A methionine sits in the middle of the site we are looking at, with hydrophobic helix residues around it and a polar loop off to one side. It belongs to our target, a glycosyltransferase from Gordonia, and facing it is a 90-residue minibinder.

Here is the target: MQADTRTSPKLFVTLGTIRPYRLDPLIDSLLSSGLDLSRTVWQLGSSFREDLPGEVHRALGSEEMDENILAADVVITHAGVGSIMRILELGKYPVVVPRRRSRGEHVDDHQIQIASLVGRLGLAEVVEAPDLGIEDIRRAVGKRIVSQGVSS

And here is the starting binder: MNRLKKIKKEFLKILLNYAEKNSSKKYIEHYIEILHDLLGGDFEFFTEERKREYLEMLEEARKAGDNEKNEKAIELFKKMIKNIQIDLEQ

The predicted pose of the binder on its target:
């Protein structure tokens, strides 16, 4: 695998606060990606773990969430409806990683349908947690969501 | 019509479908959190009073679930989702 020769994007990873479900394969995929994660901000909820690069939080308040969404080059999130709606409202194009019941990541598979919808609409880069890699993040860099009430 | 409004309407359809399939106490607890999160953020189509009314319905659903009245809790979720869908049409 060829090393990345460009500056790695600043990531915000936000996985909600739903208990007790974890999304460790997403974190593991990022750690294996070859990206420089030293500027990454993580909001992990039940997926909280020590010894991650960057800045790690269990939870963030709403103002801190907005600040981190806006400051990031790429926002990476699960397919939570609230998370996705806020990221899109702030004009960001997220990488969306649905939780799966078969991996013990949620009570059901509704996130798969949520992710499929935003992917089909061209509003998110959708990827399975074990498959998340540098190319998914590179495809998201620089993309913005434009609505009829927002100009840039 | 706001593109984000259309997306929210589609999310509600997905959530309604899953609410119709399940009534376990564990599912009710998670659905309360999902709907609470959906009510957060900038709902430009809701007044603060309207959001407060929906949050009261979620609390009533939580109490119903705590009292083993799971079908009542699910009916409150369905009612809430349908009311939000109507609000978003305006």
């Amino acid at each position: 695998m060829q090393a990345d020769t460009r500056t790695s994007p600043k990531l915000f990873v936000t996985l909600g606060t739903i208990r007790p479900y974890r999304l460790d394969p997403l974190i593991d995929s990022l750690l294996s990606s070859g990206l420089d994660l030293s500027r990454t901000v993580w909001q992990l909820g039940s997926s909280f773990r020590e010894d991650l690069p960057g800045e790690v939080h269990r939870a963030l308040g709403s103002e801190e969430m907005d600040e981190n969404i806006l400051a990031a080059d790429v926002v990476i999130t699960h397919a939570g409806v609230g998370s996705i709606m806020r990221i899109l409202e702030l004009g960001k194009y997220p990488v969306v990683v649905p939780r799966r019941r078969s991996r013990g990541e949620h009570v059901d598979d509704h996130q798969i349908q949520i992710a499929s919808l935003v992917g089909r609409l061209g509003l998110a880069e959708v990827v399975e947690a074990p498959d998340l890699g540098i190319e998914d993040i590179r495809r998201a860099v620089g993309k913005r969501i434009v609505s009829q009430g927002v100009s840039s | 019509m706001n593109r984000l409004k259309k997306i929210k309407k589609e999310f509600l359809k997905i959530l309604l479908n899953y609410a119709e399939k399940n009534s376990s106490k564990k599912y009710i607890e998670h659905y309360i959190e999902i709907l609470h999160d959906l009510l957060g953020g900038d709902f430009e189509f809701f007044t603060e009073e309207r959001k407060r009314e929906y949050l009261e319905m979620l609390e009533e659903a939580r109490k119903a679930g705590d009292n083993e009245k799971n079908e009542k809790a699910i009916e409150l979720f369905k009612k809430m989702i349908k009311n939000i869908q109507i609000d978003l049409e305006q």

Nothing here is measured: the structures are predictions, and every statement about binding is inferred from them.

The binder's first helix lies across that methionine, target M85, while its second reaches the loop around target V107 and D108. Each round changes the binder and compares it with the reference, the best design so far.

We begin with Y27→K, in the second helix, where the tyrosine touches target V107 and hydrogen-bonds to D108. The change is expected to help, and gives us a new reference. The lysine keeps V107, but loses the bond and sits near the target's like-charged R101, so the contacts don't explain the gain.

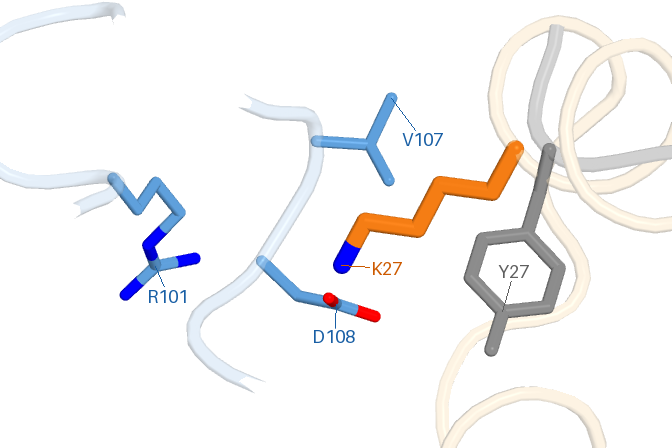
Y27→K beside target R101, V107 and D108, with the old side chain gray, the new one orange and the target's residues blue. Here and below, any dashes link polar atoms that lie close in one sampled model; the discussion ignores those that don't recur across predictions.

Round two pairs I14→L with E44→G. The isoleucine rests on target Q113 and I114; the glutamate, in a loop, has no lasting contact. The modelled interaction gets weaker, so neither stays. Leucine keeps both partners, but binder Y18 slips off target D109 and Q113, which may be the cost.

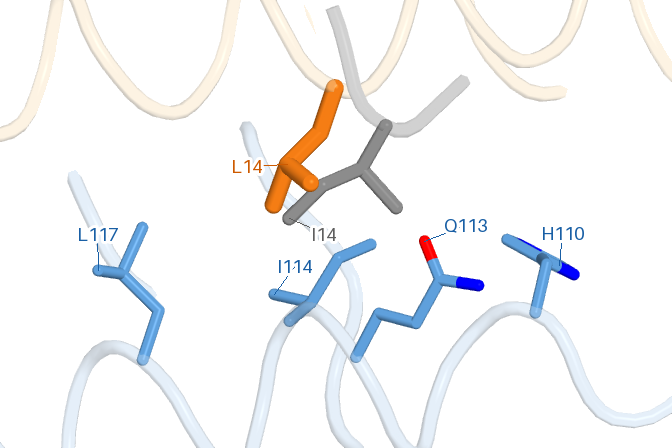
I14→L with target H110, Q113, I114 and L117.

Next come K8→V, I14→F and Y18→K, all in the first helix. K8 touches target M85, I14 meets Q113 and I114, and Y18 covers D108, D109, H110 and Q113. The trio is computed to be strongly unfavorable and is dropped. The binder can no longer be placed reliably, so we have no contacts to read.

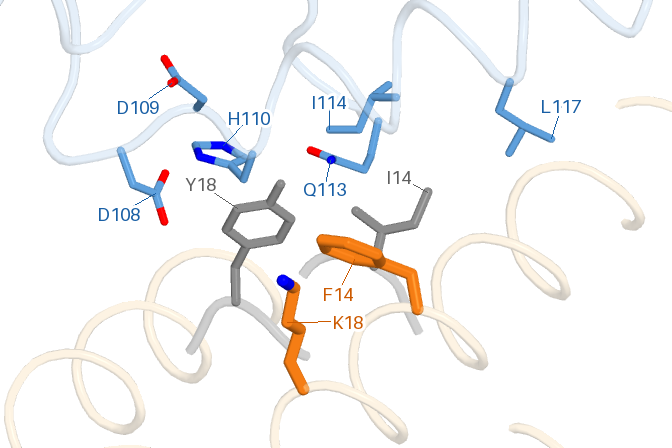
I14→F and Y18→K with target D108, H110, Q113 and I114.

Round four is M1→Y, at the tip of the chain, where the methionine grazes target E89. This is expected to hurt, and M1 stays. The tyrosine only brushes target S147, leaving no obvious reason for the loss.

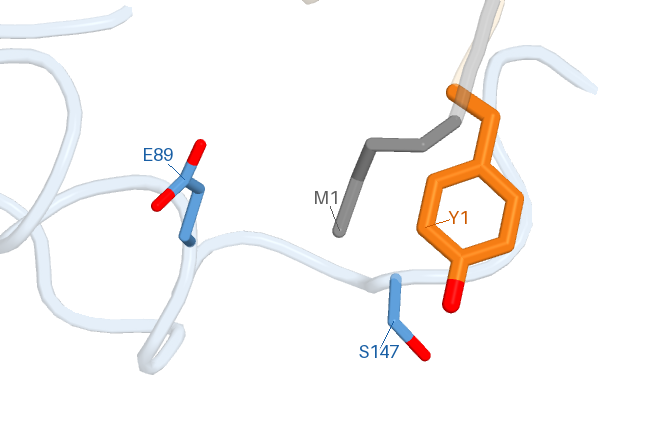
M1→Y with target E89 and S147.

Now take R3→M and K27→H. The arginine touches target L123 and hydrogen-bonds to the backbone of L121 and Q148; the lysine lies on V107, near R101. The modelled interaction strengthens, and both enter the reference. M3 meets target L123 and I145, while H27 touches V107 and D108. A nonpolar side chain may suit the first patch, or shedding a charge near R101 may matter more.

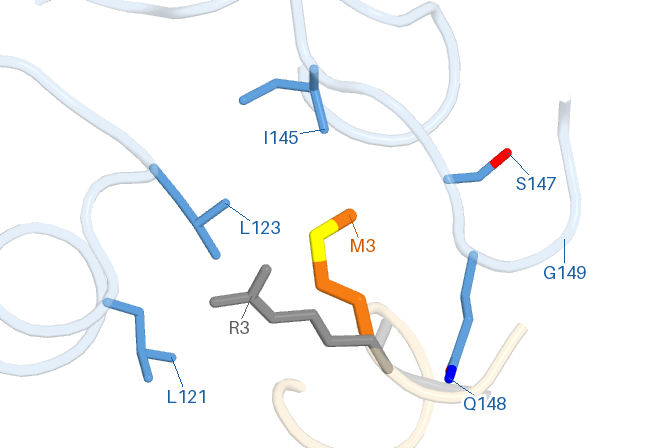
R3→M with target L121, L123, I145 and Q148.

Round six combines N2→A, L4→F and I7→M. N2 has no regular partner, L4 touches target M85, L88 and E89, and I7 touches M85 and L123. The combination is computed to be unfavorable, so we leave it. F4 reaches target L88, E89 and I145, and M7 reaches L88, V118 and L121. Both abandon M85, a plausible cause.

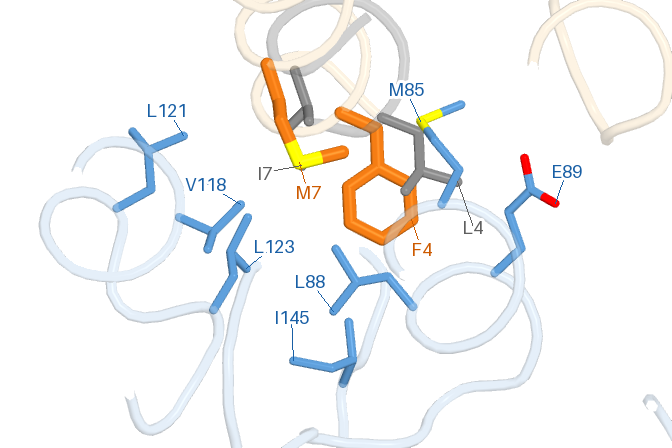
L4→F and I7→M with target M85, L88, V118, L121 and I145.

Then we have M3→F, F11→V and F43→H. M3 lies on target L123 and I145, F11 spreads over V81, I84, M85, I114, L117 and V118, and F43, in the loop, makes no stable contact. Together they are expected to help, and the reference takes all three. F3 adds target L88, V11 keeps only V81, and H43 skims E89. Binder Y18 also gains a hydrogen bond to target Q113. Perhaps a smaller residue at 11 lets the helix settle differently, though credit belongs to the group.

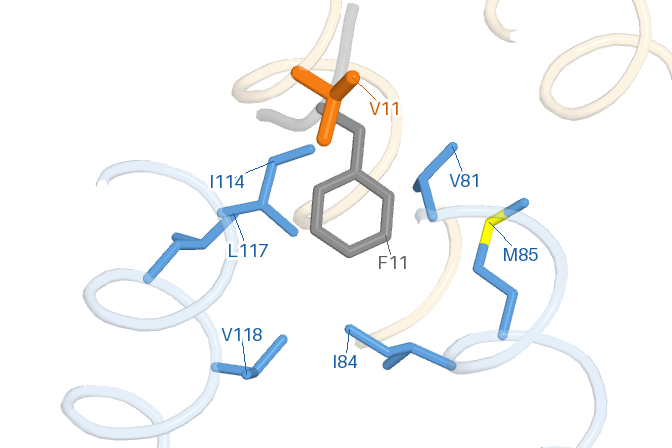
F11→V with target V81, I84, M85, I114, L117 and V118.

Round eight joins I14→L to H30→N. I14 now touches just target Q113, while H30 contacts H106, V107 and H110, hydrogen-bonding to the last. The modelled interaction gets stronger, and we carry both forward. L14 reaches target I114 as well as Q113, and N30 keeps H106 and the H110 bond. New hydrogen bonds link binder H27 to target D108 and binder D37 to the backbone of target G82, suggesting a better-seated second helix.

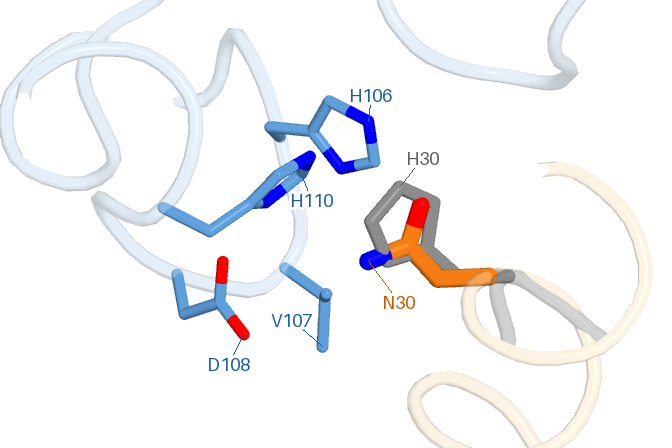
H30→N with target H106, V107, D108 and H110.

In round nine we try H27→K and E44→G. The histidine has target V107 and its bond to D108; the glutamate still has no partner. This pair is expected to hurt badly and is set aside. K27 holds only V107, and binder Y18 loses target D108 and its bond to the H110 backbone. The polar network seems to loosen, although lysine did beat a D108-bonded tyrosine in round one, so context matters.

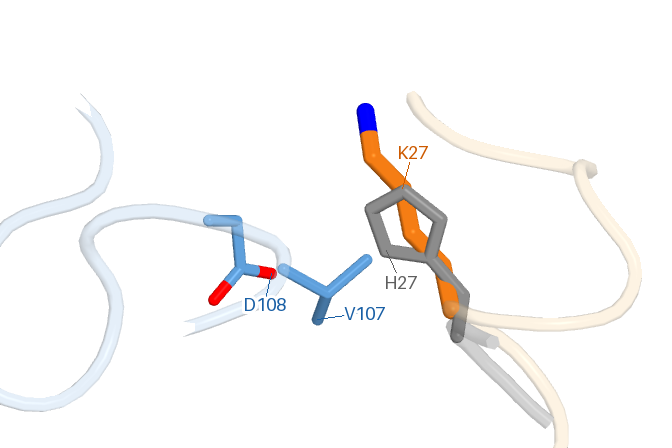
H27→K with target V107 and D108.

Round ten couples H27→K, again at target V107 and D108, with H36→I, at a position without steady contact. The modelled interaction weakens sharply, and the reference stands. I36 finds no partner, K27 lacks the D108 bond, and the binder shifts, taking its F3 off target L88 and I145. Disturbing one end may unseat the other.

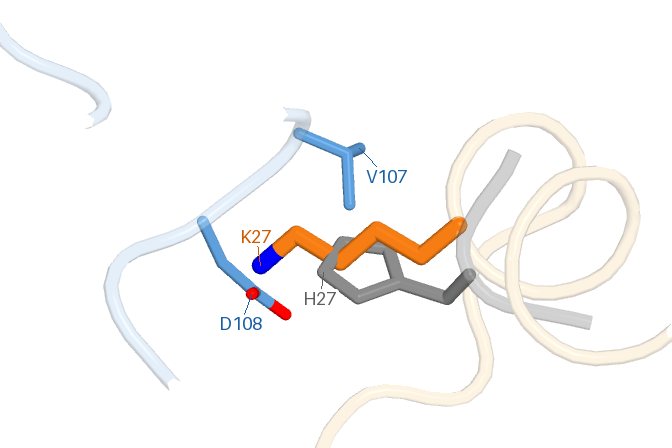
H27→K, made with H36→I, beside target V107 and D108.

Next are V11→F, Y18→F and H27→K. V11 lightly touches target V81, I114 and L117. Y18 lies against D108 and hydrogen-bonds to Q113 and the H110 backbone, and H27 bonds to D108. The set is computed to be highly unfavorable, and we discard it. F11 regains its broad hydrophobic footprint, but F18 has no hydroxyl to bond with, K27 keeps only target V107, and the binder moves. Extra nonpolar contact apparently does not make up for that.

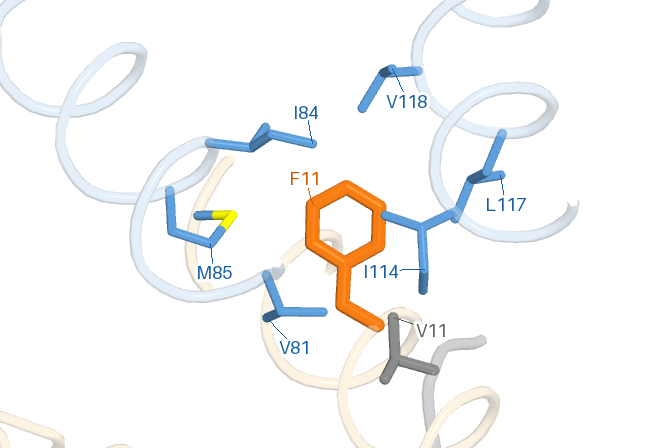
V11→F with target V81, I84, M85, I114, L117 and V118.

Round twelve puts V11→F with H43→Y, so we replace the valine's light contacts and a histidine resting on target E89. A large loss is expected, and neither is kept. No dependable binding position emerges; added bulk at either place could be responsible.

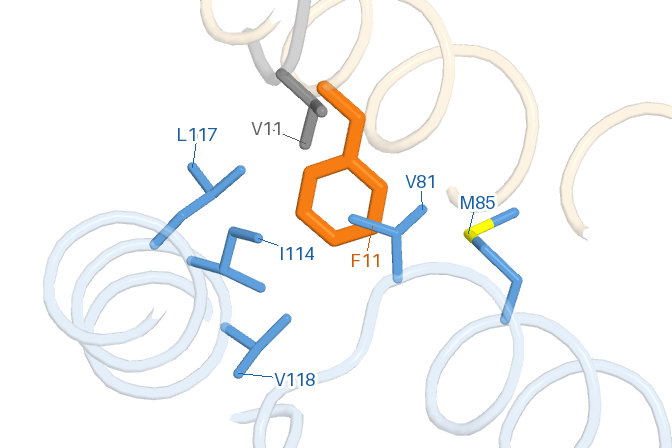
V11→F with target V81, M85, I114, L117 and V118.

Now E44→G goes in alone, at that partnerless loop position. The modelled interaction is essentially unchanged, and the reference keeps E44. Glycine touches nothing either, though binder H43 gains a hydrogen bond to target E89. This points to H27→K as the likely trouble in round nine.

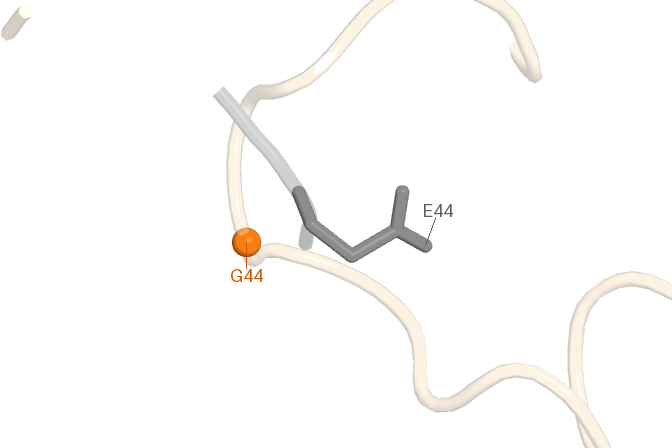
E44→G, with no target residue close enough to be drawn.

Round fourteen brings I34→D and H43→Y. The isoleucine brushes target V81 and H110, and the histidine sits on E89. The pair is computed to be very unfavorable and goes no further. D34 forms a salt bridge with target R19 and touches V81, and Y43 keeps E89. But the binder shifts, and its F3 and L4 lose hydrophobic partners, which may outweigh the bridge.

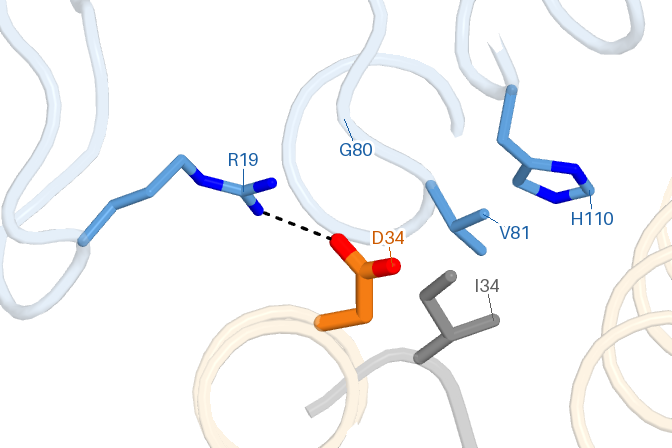
I34→D with target R19, G80, V81 and H110.

We turn to L14→T and Y18→E. The leucine meets target Q113 and I114, and the tyrosine lies on D108 with its bonds to H110 and Q113. The modelled interaction becomes much weaker, so both are dropped. T14 trades target I114 for H110, while E18 loses the ring's contacts and puts a negative charge beside D108. Repulsion and lost bonds are plausible reasons.

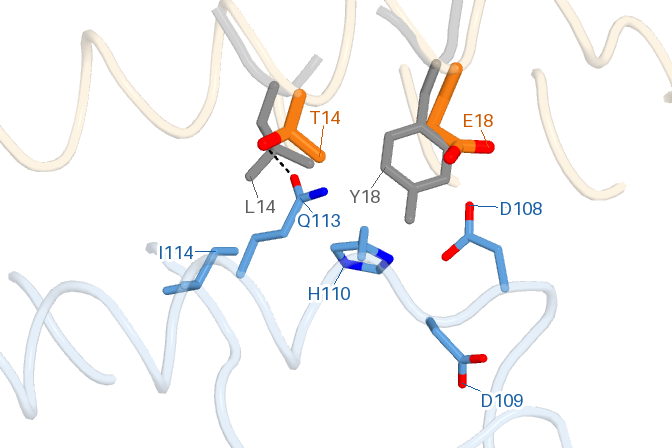
L14→T and Y18→E with target D108, H110, Q113 and I114.

Round sixteen is N2→V and K6→R. N2 has no persistent contact, and K6 leans on target L121. The pair is computed to be about neutral, and the reference stays. V2 remains free and R6 still meets target L121, as we might expect of one long basic side chain replacing another.

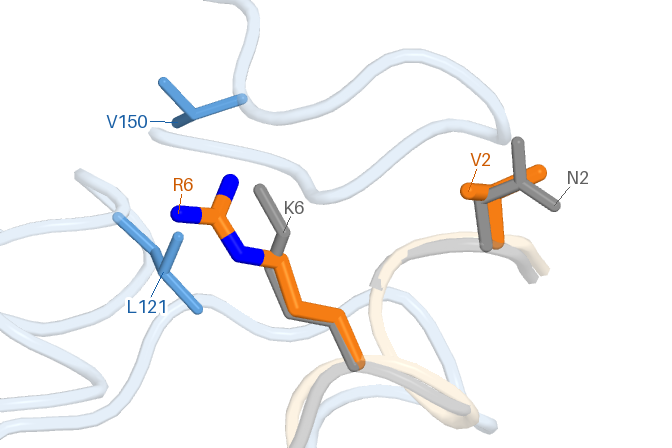
N2→V and K6→R with target L121 and V150.

Then come K8→F and E33→D, where the lysine lies against target M85 and the glutamate grazes target I18. These are expected to hurt, and are not adopted. F8 only skims M85, and D33 loses contact. Hydrogen bonds from binder Y18, H27 and D37 also disappear, which may account for the result.

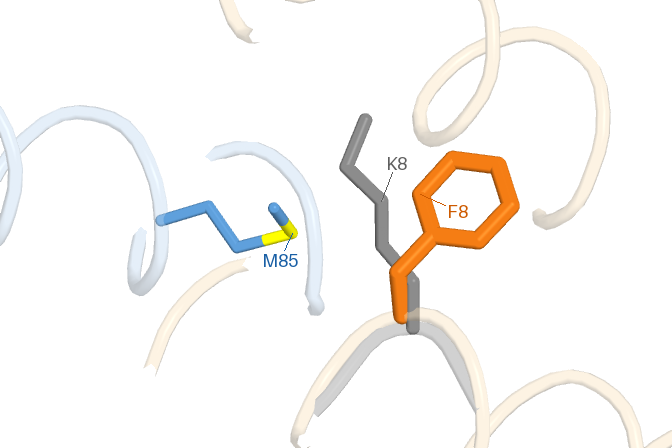
K8→F with target M85.

Round eighteen combines I7→M and D42→V. I7 touches target M85 and V118; D42, in the loop, forms a salt bridge with R86 and a backbone hydrogen bond to E89. The modelled interaction gets far weaker, and the reference is retained. M7 meets target M85, L121 and L123, and V42 touches only M85. The binder shifts, perhaps because its loop has lost a polar anchor.

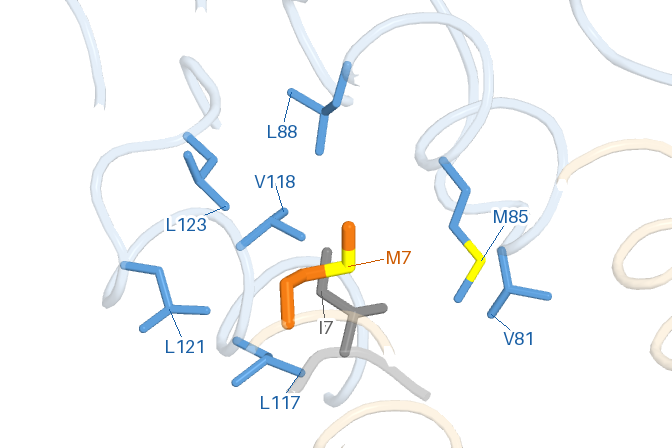
I7→M with target M85, V118, L121 and L123.

So the best design is the reference from round eight: MNFLKKIKKEVLKLLLNYAEKNSSKKHIENYIEILHDLLGGDHEFFTEERKREYLEMLEEARKAGDNEKNEKAIELFKKMIKNIQIDLEQ

It carries R3→F, F11→V, I14→L, Y27→H, H30→N and F43→H. Its interface is confidently predicted, and its modelled interaction is far stronger than the start's.

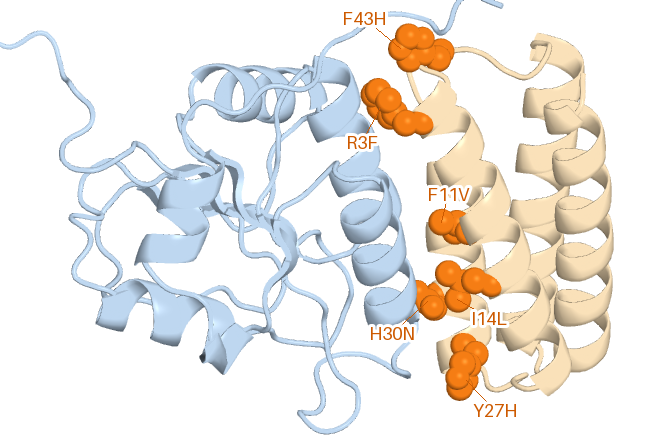
The whole final complex, target pale blue and binder pale orange, with side chains that differ from the start as orange spheres.

What does this target want? Most changes came in groups, so take these as tendencies. At the hydrophobic end, the predictions favor a large nonpolar side chain at binder position 3, against target L88, L123 and I145, with binder L4 and I7 on target M85. They favor a small valine at binder 11 and a leucine at 14, over target Q113 and I114.

At the polar end, they favor uncharged hydrogen-bonding side chains: binder Y18 for target H110 and Q113, binder H27 for target D108, and binder N30 for target H110. Binder D37, at the backbone of target G82, and binder D42, at target R86, complete the grip.

Once that arrangement is in place, the predictions argue against lysine at binder 27, an acid at 18 or 34, larger rings at 11 or 43, and giving up the aspartate at 42. Above all, they disfavor trading the established hydrogen bonds for extra hydrophobic contact.